# Designing a minibinder against an Asp23/Gls24 family protein

The target was an Asp23/Gls24 family envelope stress response protein from Caldisericum exile. Its site combined an exposed strand edge, a neighboring helix and the loops around them.

Target sequence: MSKIILTIDALSSIIENVVLNIEGVKGLYGKSPVKCVFEDSIINVEVNVVARFDYDLRNLGNLIAETVKLEVENITPFKVSEIIVIFGDISYES

Starting minibinder, 87 residues: MSKKKAGPFGMRISMGGGKPTFSAEIGDTEGLSEKEKERVRLFMKKGLKELLDIAENDPDAEVDVKVKAKEDLPEEIKELIKKIKNN

The predicted pose of the binder on its target:
């Protein structure tokens, strides 16, 4: 029986995949688009994305944040305190 | 030759245990091609219009615009910023 170890890199990769599957997200922005910080049993997450231009950024940002919170709290015993969604760019291609 | 822009504009949404915060940061566009500058201006307009709507219609949200650009901004963009800050 294998032991499963969840690292910050593994968590970040999971978050990347979750975000890329959200309707309205065209991609991730920058070299390190996801940042996770563990402190005192609390996780803070920052994610930087490229959105489709025809999506409302407030609504999409809320969806990204809620989806990330649910997934992180599902796969870890820790609570997410703050999620920051950054729209670094938008895409004009459908 | 497409490379990711240094993002002279970005929109930030923070969700936590407190009031939601929405902000934008505006930087310089020097060094971008004319095509890239136009894309950035469209993004600025879209993002600032969304921030203005939040500022006018959601008394529980905190809205801010950080202008770090030293270059002159288009008049339309300056008008949006003024409206947001006057809320």

The starting binder paired its first strand with the target strand running from Ile83 to Phe87, while its first helix stretched from target Tyr92 to Arg58. Every structure and binding effect described here was inferred by computation, and none was measured. A script chose the substitutions, making each variant from the running best.

## Variant 1: positions 6 and 50

Glycine in place of Ala6, with tyrosine in place of Glu50, was computed to be strongly unfavorable. Binder Ala6 had only grazed target Tyr29, whereas Glu50 had hydrogen-bonded to the backbone of target Leu57 and Arg58, at the start of a helix. An aromatic ring may have been too bulky there, but the variant could not be placed reliably enough to tell.

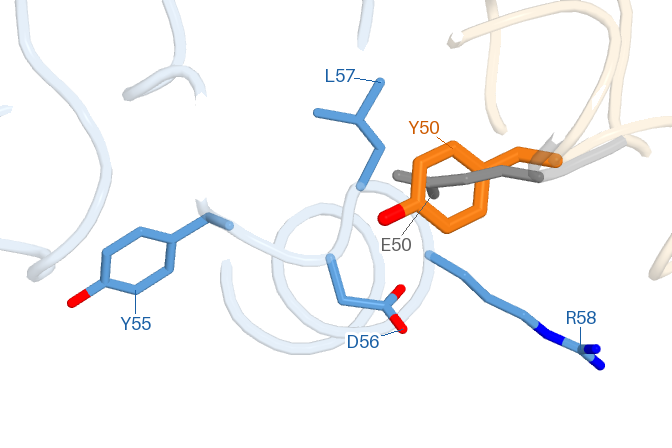
Tyrosine (orange) in place of binder Glu50 (gray), with target Tyr55 through Arg58 in blue. The close-ups each come from a single predicted structure, whose polar contacts are dashed; the discussion ignores those that don't recur across predictions.

## Variant 2: positions 10 and 46

Methionine in place of Gly10 and valine in place of Lys46 were computed to be unfavorable. Binder Met10 and Arg12 gained contact with target Ile86. However, Lys46 had lain along target Leu57 and hydrogen-bonded to the backbone of Phe53 and Tyr55, and the short, nonpolar valine kept only a faint touch on Leu57. That loss probably outweighed the added packing.

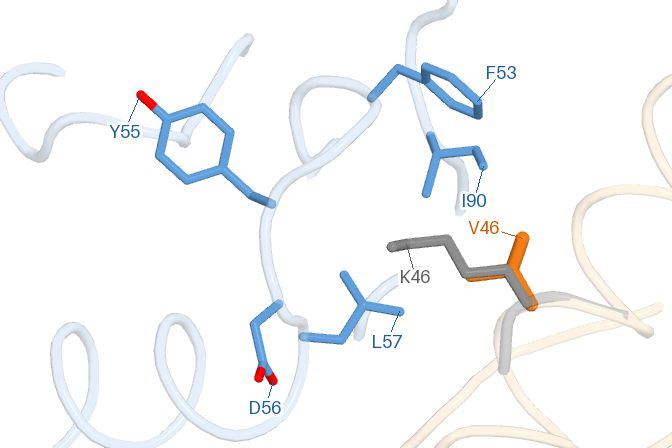
Valine in place of binder Lys46, near target Phe53, Tyr55 and Leu57.

## Variant 3: positions 9 and 43

With histidine in place of Phe9 and aspartate in place of Phe43, the computed result was strongly unfavorable. Binder Phe9 had made little contact, but Phe43 had covered target Phe87 through Ile90. No dependable complex emerged. A small acid would plausibly suit that largely nonpolar patch poorly, especially beside target Asp89.

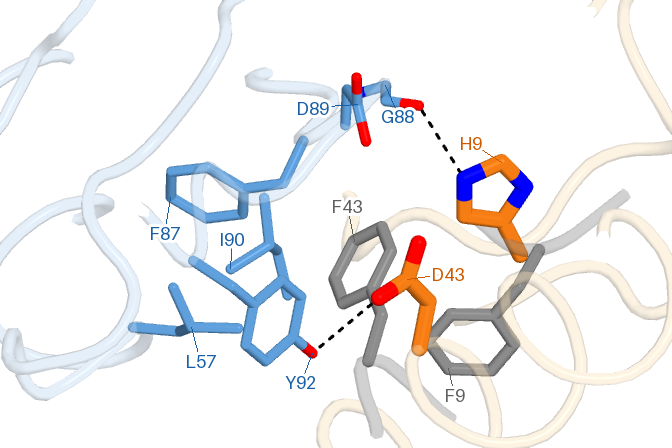
Aspartate in place of binder Phe43 and histidine in place of Phe9, near target Phe87 through Ile90.

## Variant 4: positions 46 and 54

Aspartate in place of Lys46, together with glutamate in place of Ile54, was computed to be highly unfavorable. Binder Ile54 had rested against target Arg58, and Lys46 had donated hydrogen bonds to the target backbone, which a carboxylate cannot do. The added negative charge may also have repelled target Asp56, although the variant's placement was uncertain.

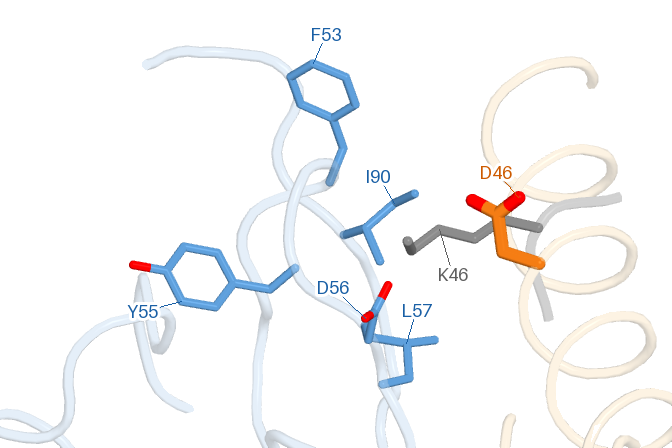
Aspartate in place of binder Lys46, overlaid on the earlier pose beside target Phe53, Tyr55 and Asp56.

## Variant 5: positions 46 and 50

Putting arginine in place of both Lys46 and Glu50 was computed to be strongly unfavorable. The original residues had engaged the target backbone between Phe53 and Arg58, and no reliable arrangement replaced theirs. Keeping a positive charge at binder position 46 was therefore not enough in this pair. Neighboring arginines may have crowded or repelled each other near target Arg58.

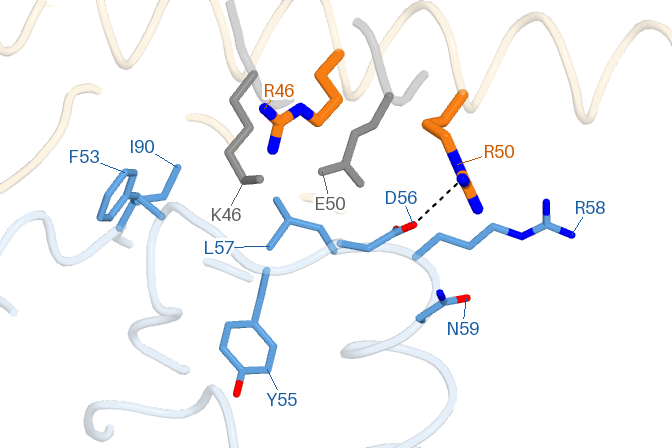
Arginine in place of binder Lys46 and Glu50, near target Phe53, Tyr55, Asp56 and Arg58.

## Variant 6: positions 7 and 46

Valine in place of Gly7, plus isoleucine in place of Lys46, was computed to be very unfavorable. The backbone of binder Gly7 had hydrogen-bonded to target Tyr29. Valine could have restricted that loop, while isoleucine lacked the amine that lysine offered to the target backbone. Without a trustworthy pose, neither explanation could be checked.

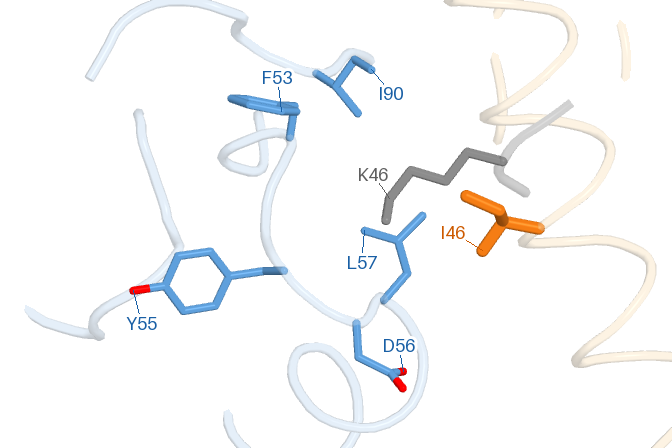
Isoleucine in place of binder Lys46, beside target Phe53, Tyr55 and Leu57.

## Variant 7: positions 15 and 39

The combination of proline in place of Met15 and lysine in place of Arg39 was computed to be unfavorable. Proline, which has no backbone NH, stayed against target Ala65 but lost the backbone hydrogen bond to Ile83. Binder Lys39 retained the contacts with target Tyr92, yet lacked arginine's salt bridge to Asp89 and hydrogen bond to Ile90. Either loss could have mattered.

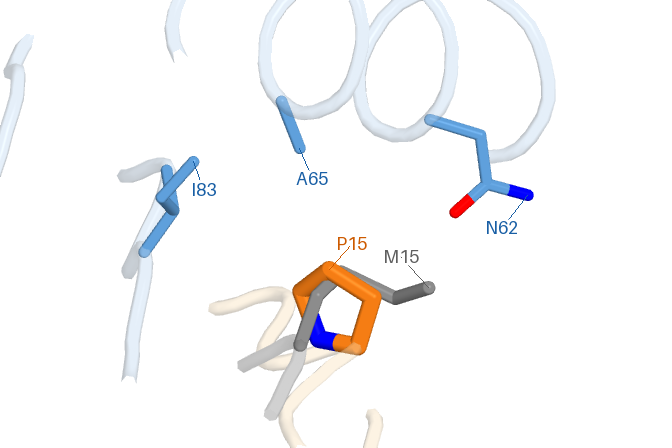
Proline in place of binder Met15, with target Asn62, Ala65 and Ile83.

## Variant 8: positions 17 and 43

Leucine in place of Gly17 and isoleucine in place of Phe43 were computed to be strongly unfavorable. Binder position 17 still only brushed target Ser81. Ile43 reached just target Ile90, where the ring had spanned Phe87 through Ile90, suggesting that breadth mattered as well as hydrophobicity. Binder Arg39 also lost its hydrogen bond to target Tyr92, and a new salt bridge from binder Arg12 to target Glu46 did not compensate.

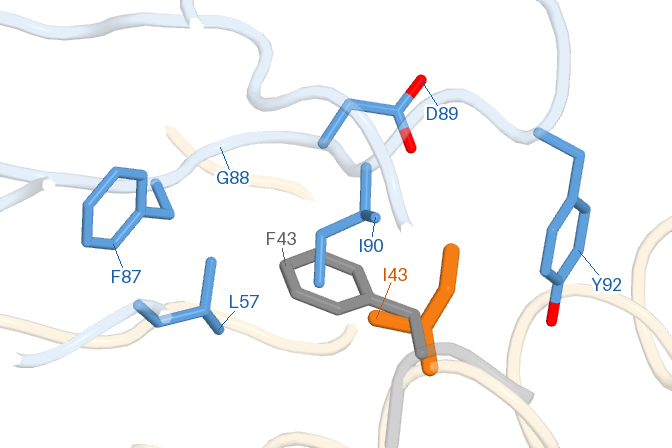
Isoleucine in place of binder Phe43, near target Phe87 through Ile90 and Tyr92.

## Variant 9: positions 7 and 50

Methionine in place of Gly7, with isoleucine in place of Glu50, was computed to be unfavorable. Binder Met7 exchanged a backbone hydrogen bond to target Tyr29 for packing against Tyr29 and Gly88. Binder Ile50 touched target Leu57 but lost the hydrogen bonds to the helix backbone. Covering those polar groups with a nonpolar side chain may have been costly, though the loop change could also have contributed.

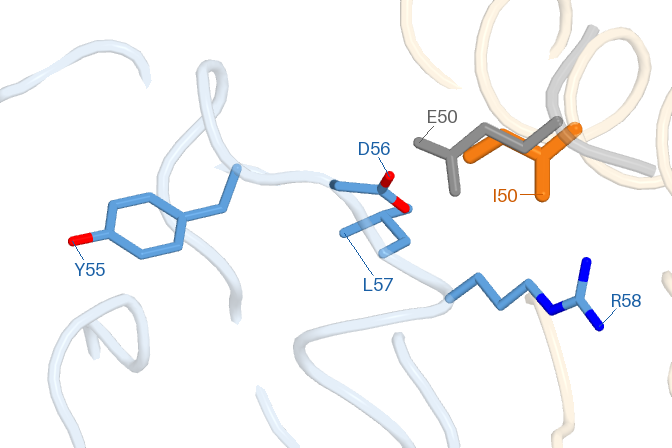
Isoleucine in place of binder Glu50, beside target Asp56, Leu57 and Arg58.

## Variant 10: positions 15 and 58

For histidine in place of Met15 and glutamine in place of Asp58, the computed effect was unfavorable. Binder His15 kept methionine's contacts and added a hydrogen bond to target Asn62. Neutral Gln58 reduced the salt bridge with target Arg58 to a hydrogen bond, although binder Asp53 supplied a new bridge. Binder Arg39 lost its hydrogen bond to target Tyr92. These mixed changes did not clearly explain the outcome.

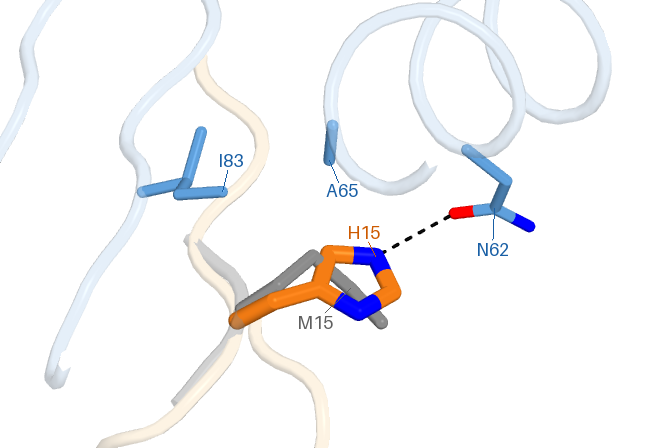
Histidine in place of binder Met15, with target Asn62, Ala65 and Ile83.

## Variant 11: positions 11 and 54

Glutamine in place of Met11, alongside leucine in place of Ile54, was computed to be strongly unfavorable. Binder Leu54 still leaned on target Arg58. Gln11 kept its contact with target Leu57 and its backbone pairing with Phe87, but no longer packed against the latter. A polar amide in this hydrophobic spot seemed the likelier problem, though it was not tested alone.

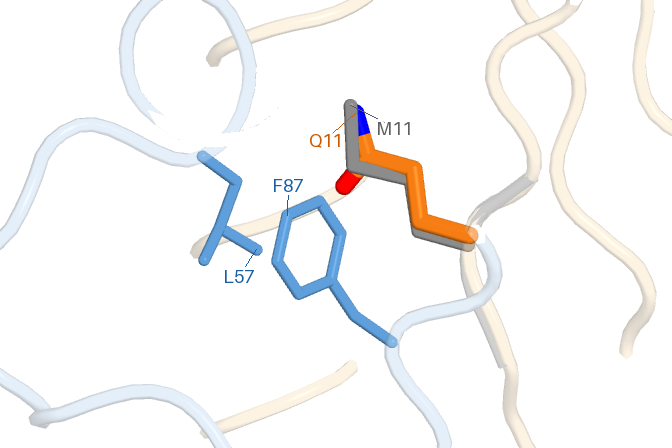
Glutamine in place of binder Met11, beside target Leu57 and Phe87.

## Variant 12: positions 5 and 50

Arginine in place of both Lys5 and Glu50 was computed to be highly unfavorable. Binder Lys5 had had no consistent partner, which made position 50 the more natural suspect. Although target Asp56 lay close by, arginine would also have faced target Arg58 and the partial positive charge at the start of its helix. The modelled complex was too uncertain to confirm this.

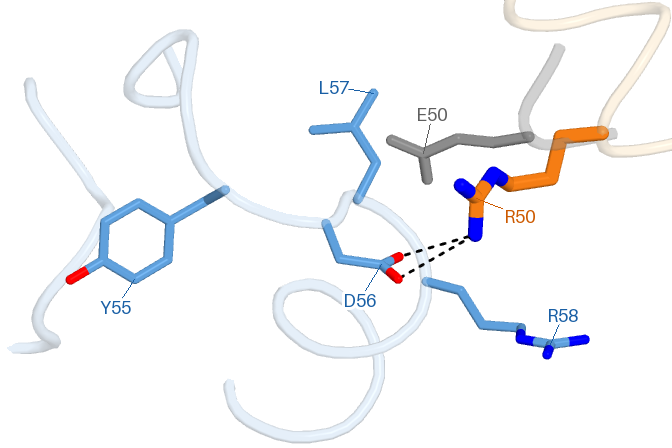
Arginine in place of binder Glu50, near target Asp56, Leu57 and Arg58.

## Variant 13: positions 14 and 46

Arginine in place of Ser14 and leucine in place of Lys46 were computed to be strongly unfavorable, leaving the starting design as the running best. Binder Arg14 gained a salt bridge to target Glu82 and contact with Ile84. Leu46 touched target Phe53 but could not reproduce lysine's hydrogen bonds, and binder Glu50 lost contacts with target Asp56 and Leu57. Disruption around that loop probably outweighed the gains along the strand.

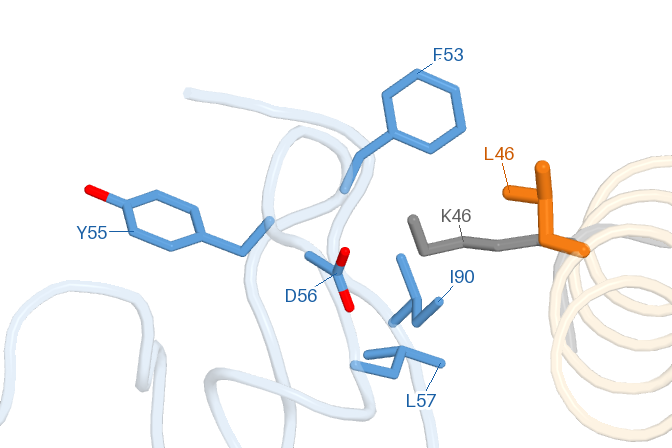
Leucine in place of binder Lys46, near target Phe53, Tyr55 and Leu57.

## Variant 14: positions 5 and 14

Asparagine in place of Lys5, with proline in place of Ser14, was computed to be favorable, and this became the running best. Binder position 5 still had no stable contact, while Pro14 gave up serine's hydrogen bond to target Glu82 and only skimmed Ser81 and Glu82.

The larger change was a shift in pose. Binder Phe9 took over from Met11, pairing with the backbone of target Phe87 and nestling against Leu57 and Phe87. Proline may have disfavored the old strand alignment, sliding the pairing by two residues and bringing an aromatic ring onto the hydrophobic patch, but its effect was not isolated.

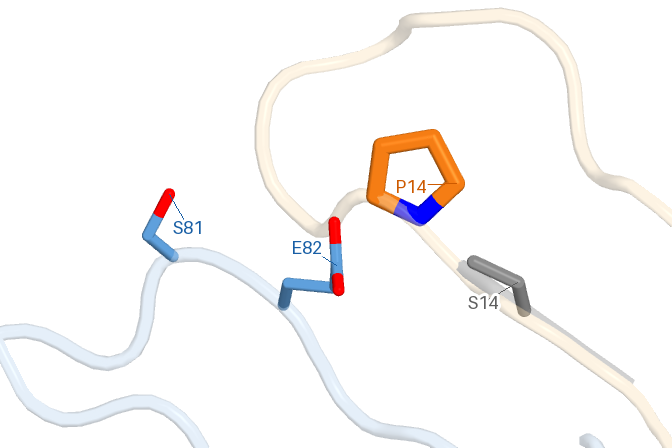
Proline in place of binder Ser14, near target Ser81 and Glu82, with the old binder overlaid on the new pose.

## Variant 15: positions 6 and 14

Valine in place of Ala6 and tyrosine in place of Pro14 were computed to be unfavorable. Binder Val6 made only slight contact with target Tyr29, and Tyr14 settled against target Ile84. The strand slid back, with binder Met11 displacing Phe9 at target Leu57 and Phe87. This reversal supported the idea that proline maintained the newer alignment.

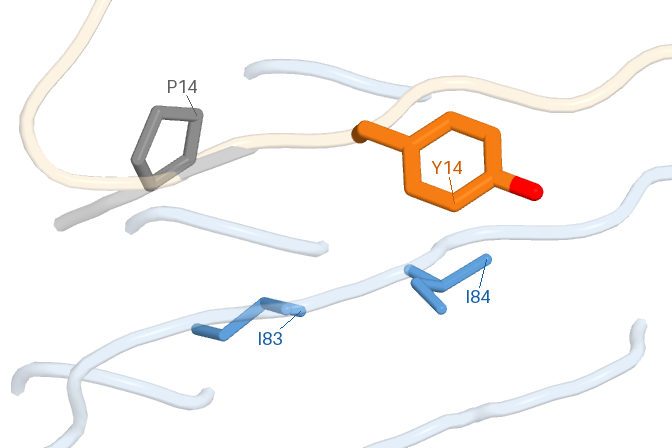
Tyrosine in place of binder Pro14, near target Ile83 and Ile84, with the old binder overlaid on the new pose.

## Variant 16: positions 22 and 54

With lysine in place of Phe22 and phenylalanine in place of Ile54, the variant was computed to be strongly unfavorable. Both original residues had pressed against target Arg58, from the binder's second strand and first helix respectively. No convincing pose remained. Lysine may have repelled the arginine, and the larger ring at position 54 may have crowded it.

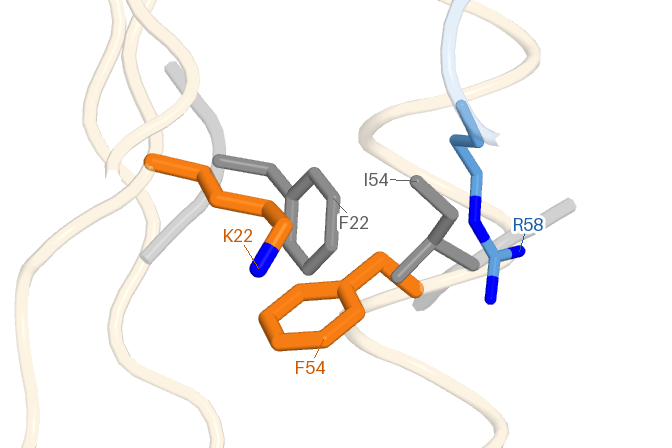
Lysine in place of binder Phe22 and phenylalanine in place of Ile54, around target Arg58.

## Variant 17: positions 14 and 50

Asparagine in place of Pro14, plus methionine in place of Glu50, was computed to be very unfavorable. Binder Asn14 hydrogen-bonded to target Glu82, but binder Met11 again replaced Phe9 opposite target Phe87. Met50 lay against target Leu57 and Arg58 without hydrogen-bonding to their backbone. Both the reverted alignment and the nonpolar bulk at the helix start plausibly contributed.

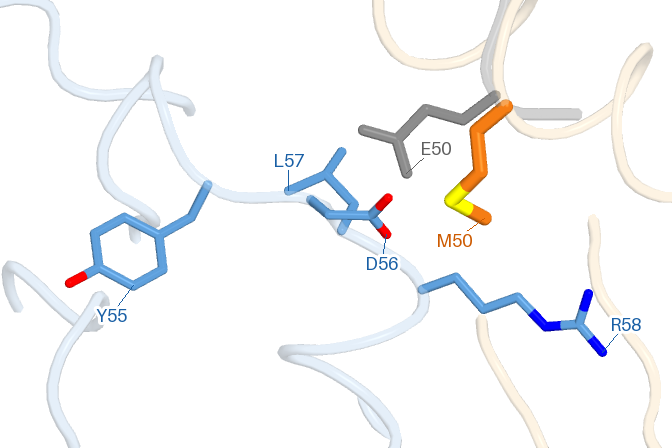
Methionine in place of binder Glu50, beside target Asp56, Leu57 and Arg58.

## Variant 18: positions 13 and 50

Leucine in place of Ile13 and glycine in place of Glu50 were computed to be favorable, and both were kept. Binder Leu13 preserved the backbone pairing with target Ile83, and Met15 gained contact with target Glu82. Gly50 had no lasting target contact, so glutamate's hydrogen bonds were dispensable in this setting. Glycine may have relieved repulsion from target Asp56 without adding bulk, although leucine could equally have supplied the benefit.

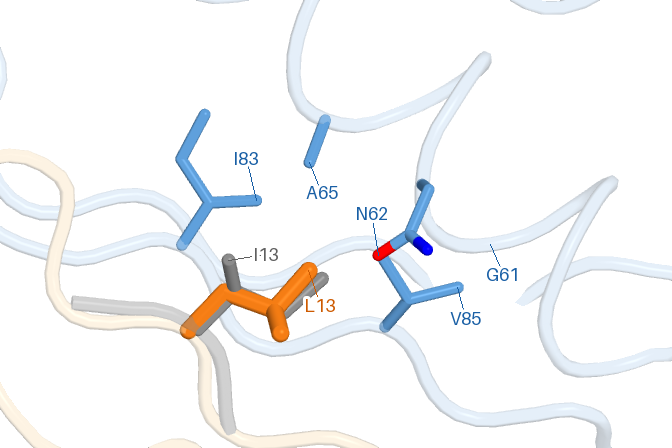
Leucine in place of binder Ile13, near target Ala65, Ile83 and Val85.

## The final design and what the target wants

Variant 18 was the overall best, computed to be far more favorable than the start. It carried asparagine in place of Lys5, leucine in place of Ile13, proline in place of Ser14 and glycine in place of Glu50.

Final sequence: MSKKNAGPFGMRLPMGGGKPTFSAEIGDTEGLSEKEKERVRLFMKKGLKGLLDIAENDPDAEVDVKVKAKEDLPEEIKELIKKIKNN

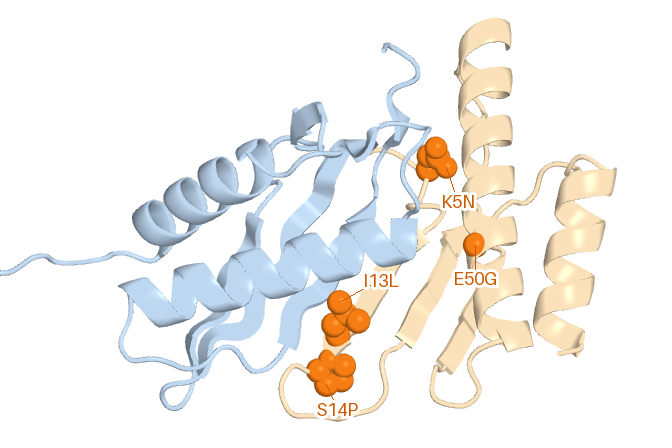
The final complex, with the target pale blue, the binder pale orange and side chains that differ from the start as orange spheres.

The predictions favored a binder strand that extended the target's sheet, with binder Phe9, Met11, Leu13 and Met15 pairing with target Phe87, Val85, Ile83 and Ser81 respectively. The preferred pattern had an aromatic ring at position 9, nonpolar side chains at 11, 13 and 15, and Arg12 bridging to target Glu82. This alignment appeared only with proline at 14.

Along the binder helix, they favored arginine at 39 for target Asp89, a broad aromatic at 43 over target Phe87 through Ile90, and lysine at 46 reaching the backbone of target Phe53 and Tyr55. Target Arg58 was best accommodated by binder Phe22 and Ile54, with binder Asp58 providing the opposite charge.

Because substitutions came in pairs, these individual preferences remained inferences. Within that limit, the predictions favored keeping position 50 small, and argued against large nonpolar, aromatic or positive residues there, replacing Lys46 or Pro14, shrinking Phe43, or making position 11 polar.